The starting design was a 75-residue minibinder that lay against its target mainly through its second helix and the preceding loop, with some help from its first helix. The target was a protein from Pseudomonadota annotated as RNA signal recognition particle, possibly a single domain of it.

Target sequence: MSFIDGFVLAVPTANKQAFRDQATFAAKVFIEHGALRVIECWGEEVTEGEKTDFLRAVQAKDDETVMFSWIEWPSRAARDAGNDKVANDPRMQPDAKEQRHFDGTRMIYGGFSPLLDVRAT

Starting binder sequence: GSEEIKEEVKRMTSMVKKIMKDIKEKGLMDYTYYSFFLRAYKGRSFKILRELKEAGSPAYYEIKAMIEELLKIYE

Co-folded model of the target and the binder:
């Protein structure tokens, strides 16, 4: 059974390209360590809800864009081992100045088992 | 079994200590991947405890004590 690491975060809109570059590099490291797919979605039509919404969930500021992202793993065990390997990979060690494209303290995260997994093909 | 889970908790503890040291020394609290790894390890810790308790594992209380020490590192 596949397993999903899901993320919602607010990225300063001006930092879109810098974030994309960092995320592209990081995605390769996750794939090398057993992830099947990494998806990073830049918010295009994120609207306010009546009681809640993506914007409130991450305390998005006026100059920020919400991202909805996930990492697909082949199993929970593969995800646990893969995340540990990525965390220990020297390529994922931060440079203090150029690794801060958004406020990570407002990011929300969860691990999910697909309740339903239907594919077109 | 329980010995494999104890080794996993030891590895998580070692990694959480390393990440927290980097955060403290380099001021990297808002670095996405470290924040992600810390949250993933915490979630894994709670899942381990829930599964051991549901299984009635005799190792539950020992592993709980190990995880309590790990969680103190986050403070």
């Amino acid at each position: 059974m596949s397993f999903i690491d899901g993320f919602v975060l607010a990225v300063p809109t001006a930092n879109k390209q810098a974030f994309r570059d960092q995320a592209t590099f990081a995605a390769k490291v996750f794939i090398e360590h057993g992830a099947l797919r990494v998806i990073e979605c830049w918010g295009e039509e994120v609207t306010e809800g009546e009681k809640t919404d993506f914007l409130r969930a991450v305390q998005a500021k006026d100059d920020e864009t919400v991202m909805f992202s996930w990492i697909e793993w082949p199993s929970r065990a593969a995800r646990d081992a893969g995340n540990d390997k990525v965390a220990n990979d020297p390529r994922m060690q931060p440079d203090a100045k150029e690794q801060r494209h958004f406020d990570g303290t407002r990011m929300i995260y969860g691990g999910f088992s697909p309740l339903l997994d239907v594919r077109a093909t | 079994g329980s010995e494999e889970i104890k080794e996993e908790v030891k590895r998580m503890t070692s990694m959480v200590k390393k990440i927290m040291k980097d955060i403290k020394e380099k001021g990297l609290m808002d670095y996405t991947y470290y924040s992600f790894f810390l949250r993933a390890y915490k979630g894994r810790s709670f899942k381990i405890l829930r599964e051991l308790k549901e299984a009635g594992s005799p190792a539950y209380y020992e592993i709980k004590a190990m995880i309590e020490e790990l969680l103190k590192i986050y403070e």

Nothing here was measured; every structure and every effect on binding was predicted.

The binder's Tyr33, Phe36 and Phe37 covered a largely hydrophobic patch that included the target's Phe7, Phe30, Val86 and Met92. Polar contacts surrounded it: the binder's Asp30 and Arg44 formed salt bridges with the target's Arg100 and Asp80, respectively, while its Arg39 hydrogen-bonded to the target backbone and its Tyr41 to the target's Asp84. Each design was made from, and compared with, the best one so far, called the incumbent.

The first design, K47Y, was classified by prediction as affinity-enhancing. On the binder's second helix, Lys47 had rested against the target's Arg76, bringing positive charges together. Tyrosine kept the contact without the charge, which probably relieved a repulsion, and the binder's Arg44 also settled against the target's Asp80. This design became the incumbent.

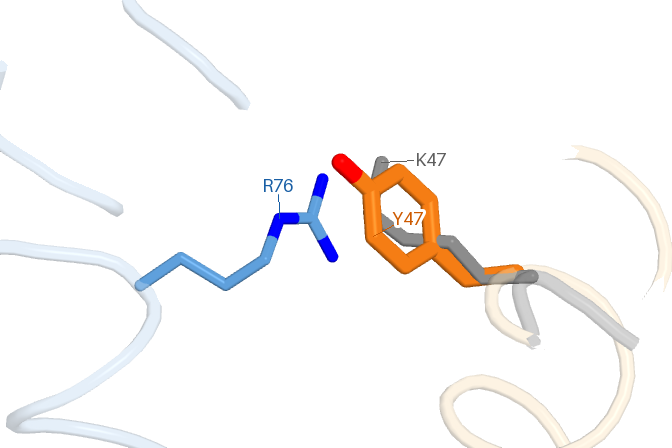
K47Y beside the target's Arg76, with the old side chain in gray, the new one in orange and the target in blue. Throughout, dashed lines are the polar contacts of just the one model drawn; only those that persist from model to model count as bonds in the text.

For F37M, predicted affinity fell far below the incumbent's. Phe37, on the second helix, had lain against the target's Val86 and Ala87, and with methionine the binder could not be placed reliably. Both residues are hydrophobic, so the site seemed to need the breadth and rigidity of a ring as well. Phe37 stayed.

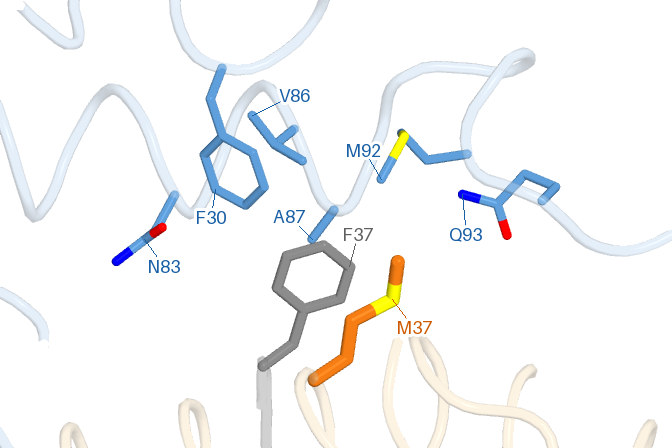
F37M among the target's Phe30, Asn83, Val86, Ala87 and Met92.

When we introduced S35Q, what we saw was much tighter predicted binding. Ser35, on the second helix, had only grazed the target's Gly104 and Met107, and glutamine merely extended that light contact to Thr105. Elsewhere, the binder's Arg39 gained a hydrogen bond to the backbone of the target's Thr105, and its Lys26 met the target's Ala96. The benefit may therefore have come indirectly, through better seating of other residues. S35Q was carried forward.

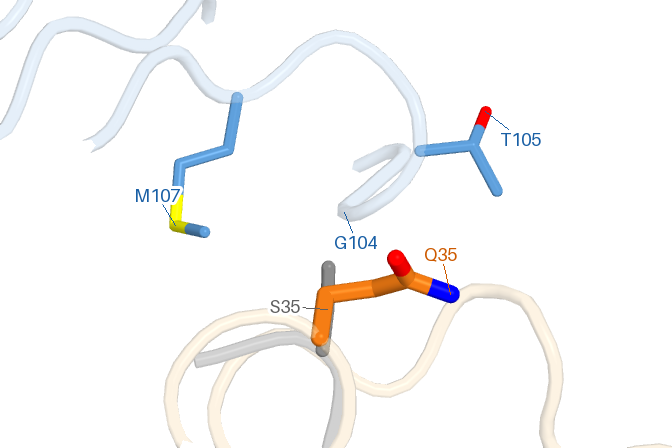
S35Q next to the target's Gly104, Thr105 and Met107.

With L28M+Y41T in place, the binder was predicted to underperform the incumbent by a wide margin. Its loop residue Leu28 had leaned on the target's Pro94, and Tyr41 on its second helix had hydrogen-bonded to the target's Asp84. No dependable bound structure emerged. Threonine may have been too short to reach the aspartate, but this design could not separate the two substitutions, and neither was kept.

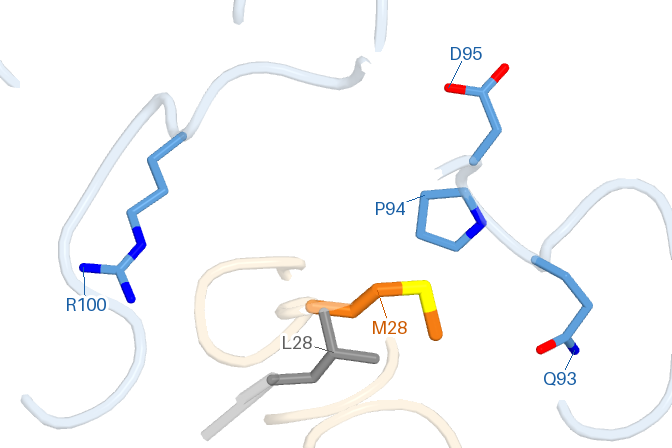
L28M near the target's Gln93, Pro94, Asp95 and Arg100.

Per the model, L28Y+Y34Q probably lowered affinity a great deal. The binder's Leu28 and Tyr34 had both touched the target's Pro94, with Tyr34, on the second helix, also hydrogen-bonding to the target's Gln93. Afterward the binder's position was uncertain. Enlarging one neighbor of the proline while taking the ring from the other may have spoiled the fit, although either change could have been responsible. The incumbent stood.

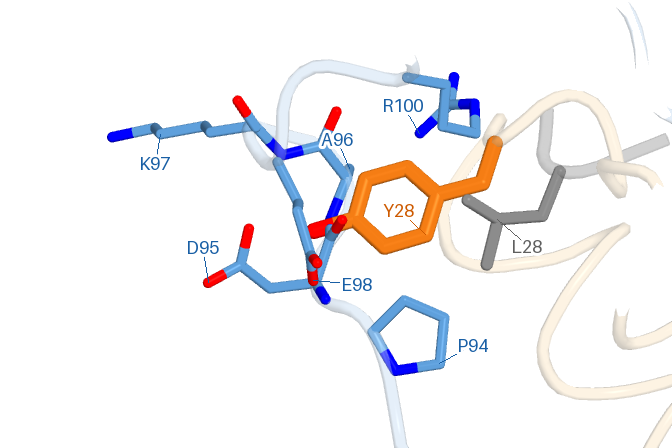
L28Y overlaid on the earlier design's pose, by the target's Pro94 through Glu98 and Arg100.

The K18E+R39M design was computed to be affinity-reducing. Lys18, on the first helix, had hydrogen-bonded to the target's Asn88, whereas glutamate found no lasting partner. On the second helix, Met39 preserved the arginine's contact with the target's Tyr109 but lost its packing against Met107 and its hydrogen bonds to the backbone of Thr105 and Met107. A methionine side chain cannot donate such bonds, a plausible cause, though K18E may have contributed. Both were dropped.

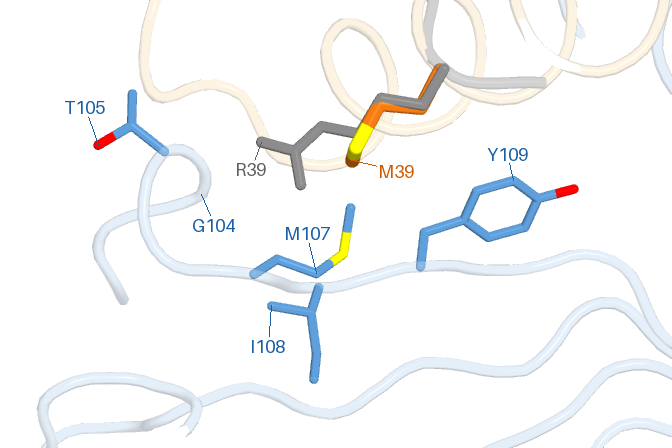
R39M alongside the target's Gly104, Thr105, Met107 and Tyr109.

Q35Y left predicted affinity greatly diminished versus the incumbent. Where glutamine had brushed the target's surface, tyrosine pressed against its Gly104 and Thr105. The binder's Arg11 gained a salt bridge with the target's Asp84, but its Asp30 lost a backbone-to-backbone hydrogen bond with the target's Gly104. Since serine had also fared much worse than glutamine, the position appeared to favor reach without rigid bulk. Gln35 was retained.

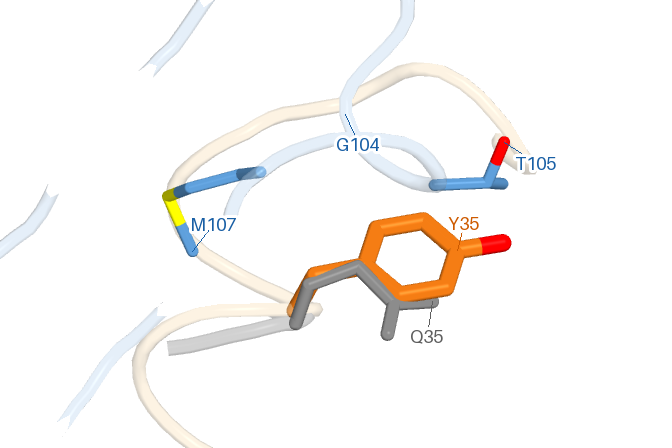
Q35Y with the target's Gly104, Thr105 and Met107.

Introducing M29S+Y33L gave much looser binding in the prediction. Met29, in the binder's loop, had touched the target's Thr105, while Tyr33, on the second helix, had fitted against the target's Ala26, Phe30 and Met92. The variant had no well-defined placement. Losing a large ring from the hydrophobic center was a likely explanation, but Y33L was not tested alone. The pair was discarded.

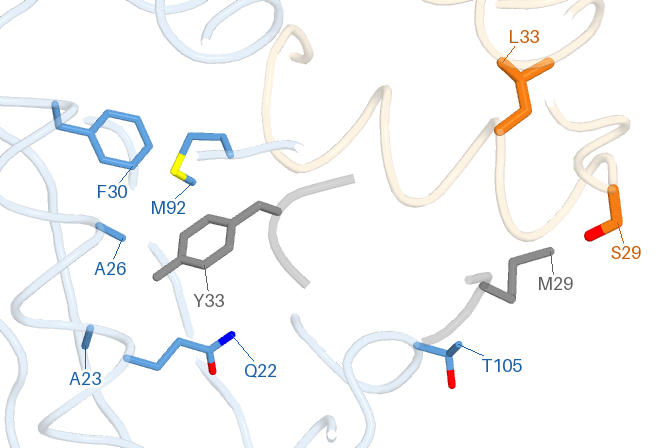
M29S+Y33L overlaid on the earlier design's pose, with the target's Gln22, Ala26, Phe30, Met92 and Thr105.

With A40G in place, the modelled binder appeared to underperform the incumbent. The methyl group of Ala40, on the second helix, had sat against the target's Tyr109, which glycine hardly reached. Glycine also tends to destabilize helices, so both packing and helix stability may have suffered. The alanine remained.

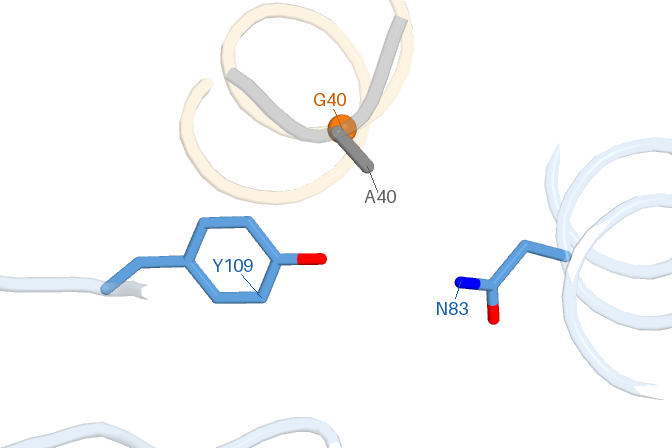
A40G near the target's Asn83 and Tyr109.

According to the model, Y47T probably lowered affinity for the target. The binder's Tyr47 had lain against the target's Arg76, whereas the short threonine made only glancing contact. Both side chains are neutral, so avoiding a positive charge was apparently not all that mattered here. The position seemed also to reward a side chain large enough to meet the arginine. Tyr47 was kept.

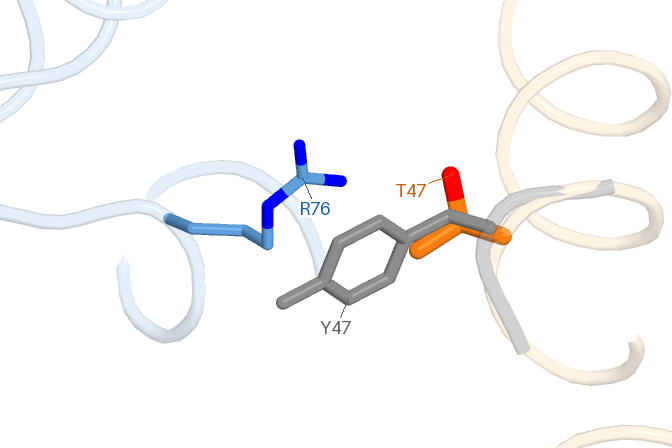
Y47T beside the target's Arg76.

For M15I+M29E, the computed classification was affinity-enhancing. On the first helix, Met15 had contacted the target's Ala87 and Asn88, and isoleucine met Asp84 instead. In the binder's loop, Glu29 maintained the contact with the target's Thr105. The center also adjusted: the binder's Phe37 picked up the target's Phe30 and Asn83, while its Phe36 let go of Asn83. That repacking may have helped, but neither substitution could be credited individually. Both entered the new incumbent.

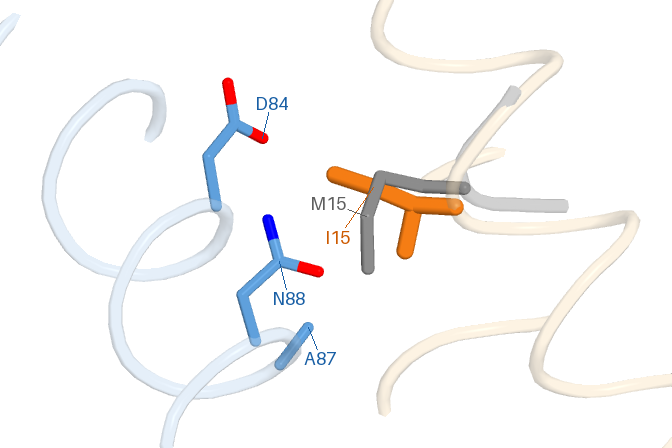
M15I beside the target's Asp84, Ala87 and Asn88.

After Y41K, predicted affinity was sharply diminished versus the incumbent. Tyr41, on the second helix, had hydrogen-bonded to the target's Asp84, and with lysine no reliable complex was obtained. Lysine can pair with an aspartate in principle, but opposite charges were evidently not enough. The rigid ring may have held the hydroxyl in a position that a flexible chain could not reproduce, a reading also consistent with the earlier design containing Y41T. The incumbent kept its tyrosine.

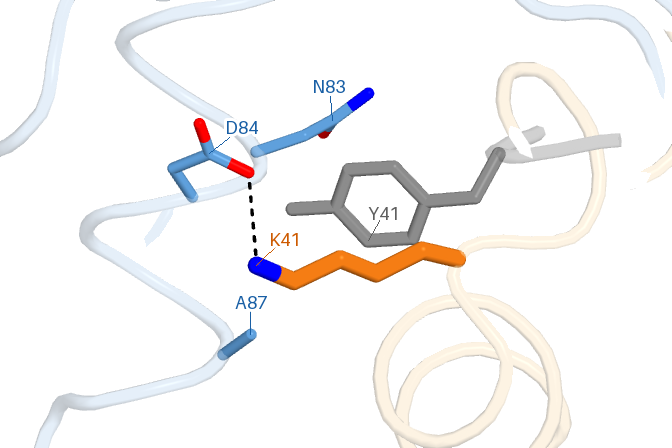
Y41K near the target's Asn83, Asp84 and Ala87.

When we introduced T32I, we saw tighter modelled binding. At the start of the second helix, Thr32 had only skimmed the target's Leu9, Phe102, Gly104 and Met107. Isoleucine made firm contact with the target's Leu9, Phe19 and Gly104, suggesting that a larger, nonpolar side chain filled a hydrophobic space that threonine had left partly empty. Elsewhere, the binder's Ile15 reached the target's Asn88, its Tyr31 settled against the target's Met92, and its Lys18 replaced its Tyr34 as hydrogen-bond partner to the target's Gln93. This design took over as the incumbent.

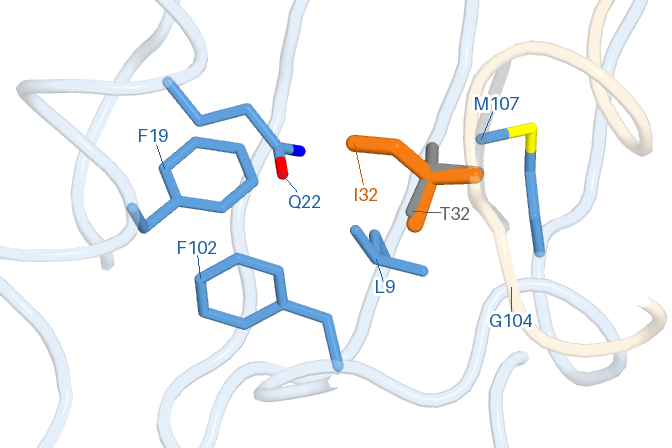
T32I among the target's Leu9, Phe19, Phe102, Gly104 and Met107.

With Y47W in place, the binder appeared in the prediction to roughly match the incumbent. Tryptophan rested against the target's Arg76, as tyrosine had. Taken together with lysine and threonine, this suggested that a neutral aromatic face suited the arginine and that a second ring added little. The incumbent, with Tyr47, was unchanged.

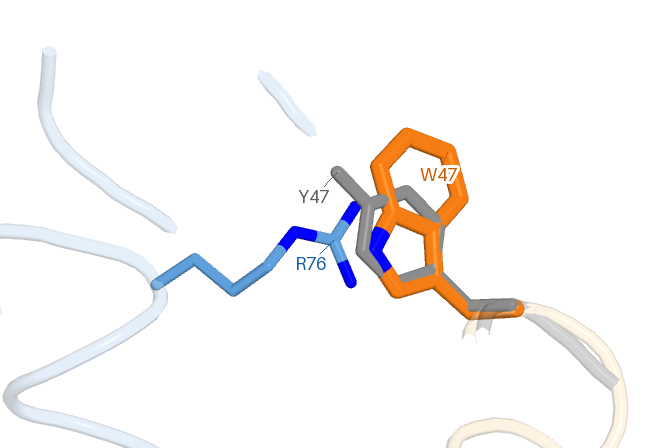
Y47W next to the target's Arg76.

Per the model, G27E probably did not alter affinity appreciably. Gly27, in the binder's loop, had hydrogen-bonded to the target's Arg100 through its backbone, and glutamate made the same bond. The new carboxylate formed no salt bridge with that arginine. A contact made by the main chain can survive a change of side chain, which likely explained the tolerance. G27E was not carried forward.

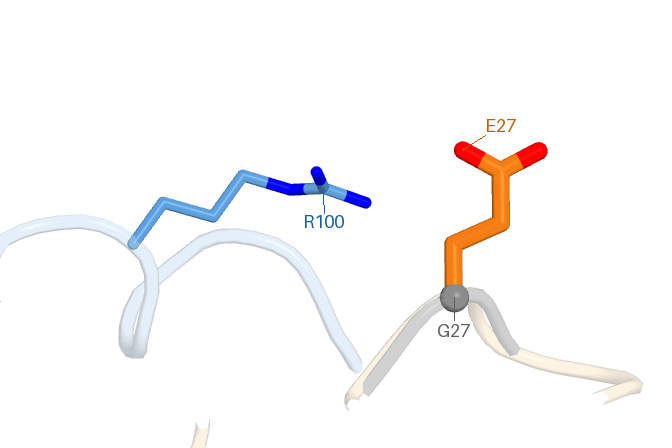
G27E by the target's Arg100.

Y34F was classified by prediction as affinity-neutral. In this incumbent, the binder's Tyr34 was only lightly in touch with the target's Met92, Gln93 and Pro94. Phenylalanine sat more closely against Pro94, but the binder's Lys18 lost its hydrogen bond to Gln93, and its Tyr31 lost its packing against Met92. The hydroxyl, which no longer bonded to Gln93, seemed dispensable, and the small gains and losses may have cancelled. Tyr34 stayed.

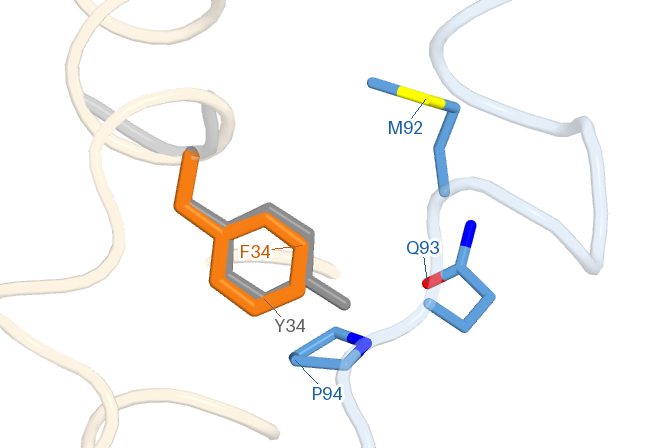
Y34F alongside the target's Met92, Gln93 and Pro94.

For Y34D+R39K, computed affinity dropped far below the incumbent's. The binder's Tyr34 had bordered the target's Met92, Gln93 and Pro94, while its Arg39 had hydrogen-bonded to the backbone of the target's Thr105 and Met107 and lain along Met107 and Tyr109. How the variant sat on the target could not be established. Aspartate put a charge where a ring had been, and lysine lacks the flat guanidinium group with which arginine donates several hydrogen bonds in one plane. Either or both could have caused the loss, and neither was adopted.

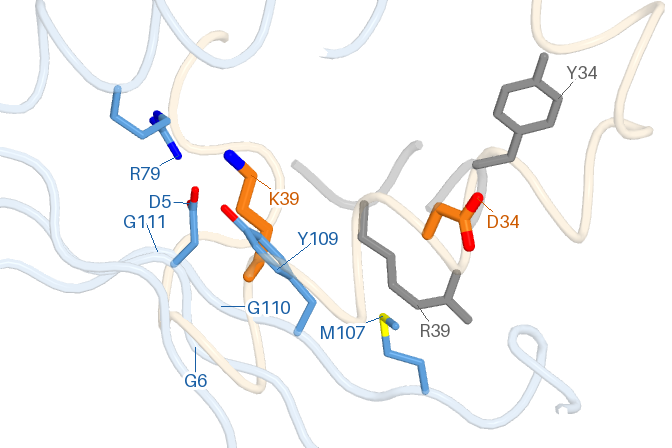
Y34D+R39K overlaid on the earlier design's pose, with the target's Asp5, Arg79, Met107 and Tyr109.

The best design overall was therefore the incumbent established by T32I, which carried M15I+M29E+T32I+S35Q+K47Y. It was predicted to bind far better than the starting design, and its interface was modelled with confidence.

Final binder sequence: GSEEIKEEVKRMTSIVKKIMKDIKEKGLEDYIYYQFFLRAYKGRSFYILRELKEAGSPAYYEIKAMIEELLKIYE

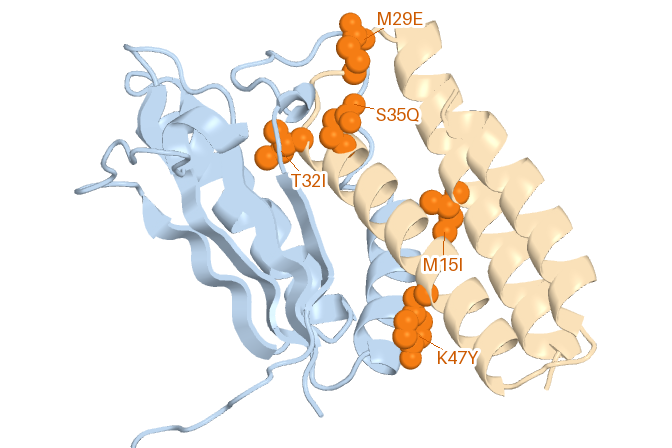
The whole final complex, with the target in pale blue, the binder in pale orange and the side chains that differ from the start as orange spheres.

The predictions favored a binder whose second helix presented an aromatic center, with Tyr33, Phe36 and Phe37 gathered around the target's Phe30. The case for a ring was clearest at position 37, came from a paired substitution at 33, and rested on contacts alone at 36. Nonpolar side chains of fitting size extended that center: isoleucine at 32 against the target's Leu9 and Phe19, and alanine at 40 against its Tyr109.

Around the center, the predictions favored glutamine at binder position 35, tyrosine at 41 for the target's Asp84, and tyrosine or tryptophan at 47 for its Arg76. Paired substitutions gave less certain support to arginine at 39 for the target backbone, to leucine at 28 and a ring at 34 beside the target's Pro94, and to the binder's Ile15 and Glu29 together. The salt bridges made by the binder's Asp30 and Arg44 were present in both the starting and final designs but were never tested by substitution.

The changes to avoid, by these predictions, were a positive charge or a short side chain facing the target's Arg76, a very small or a bulky residue at binder position 35, glycine at 40, and a flexible chain in place of the ring at 37 or 41, even when its hydrophobicity or charge looked suitable.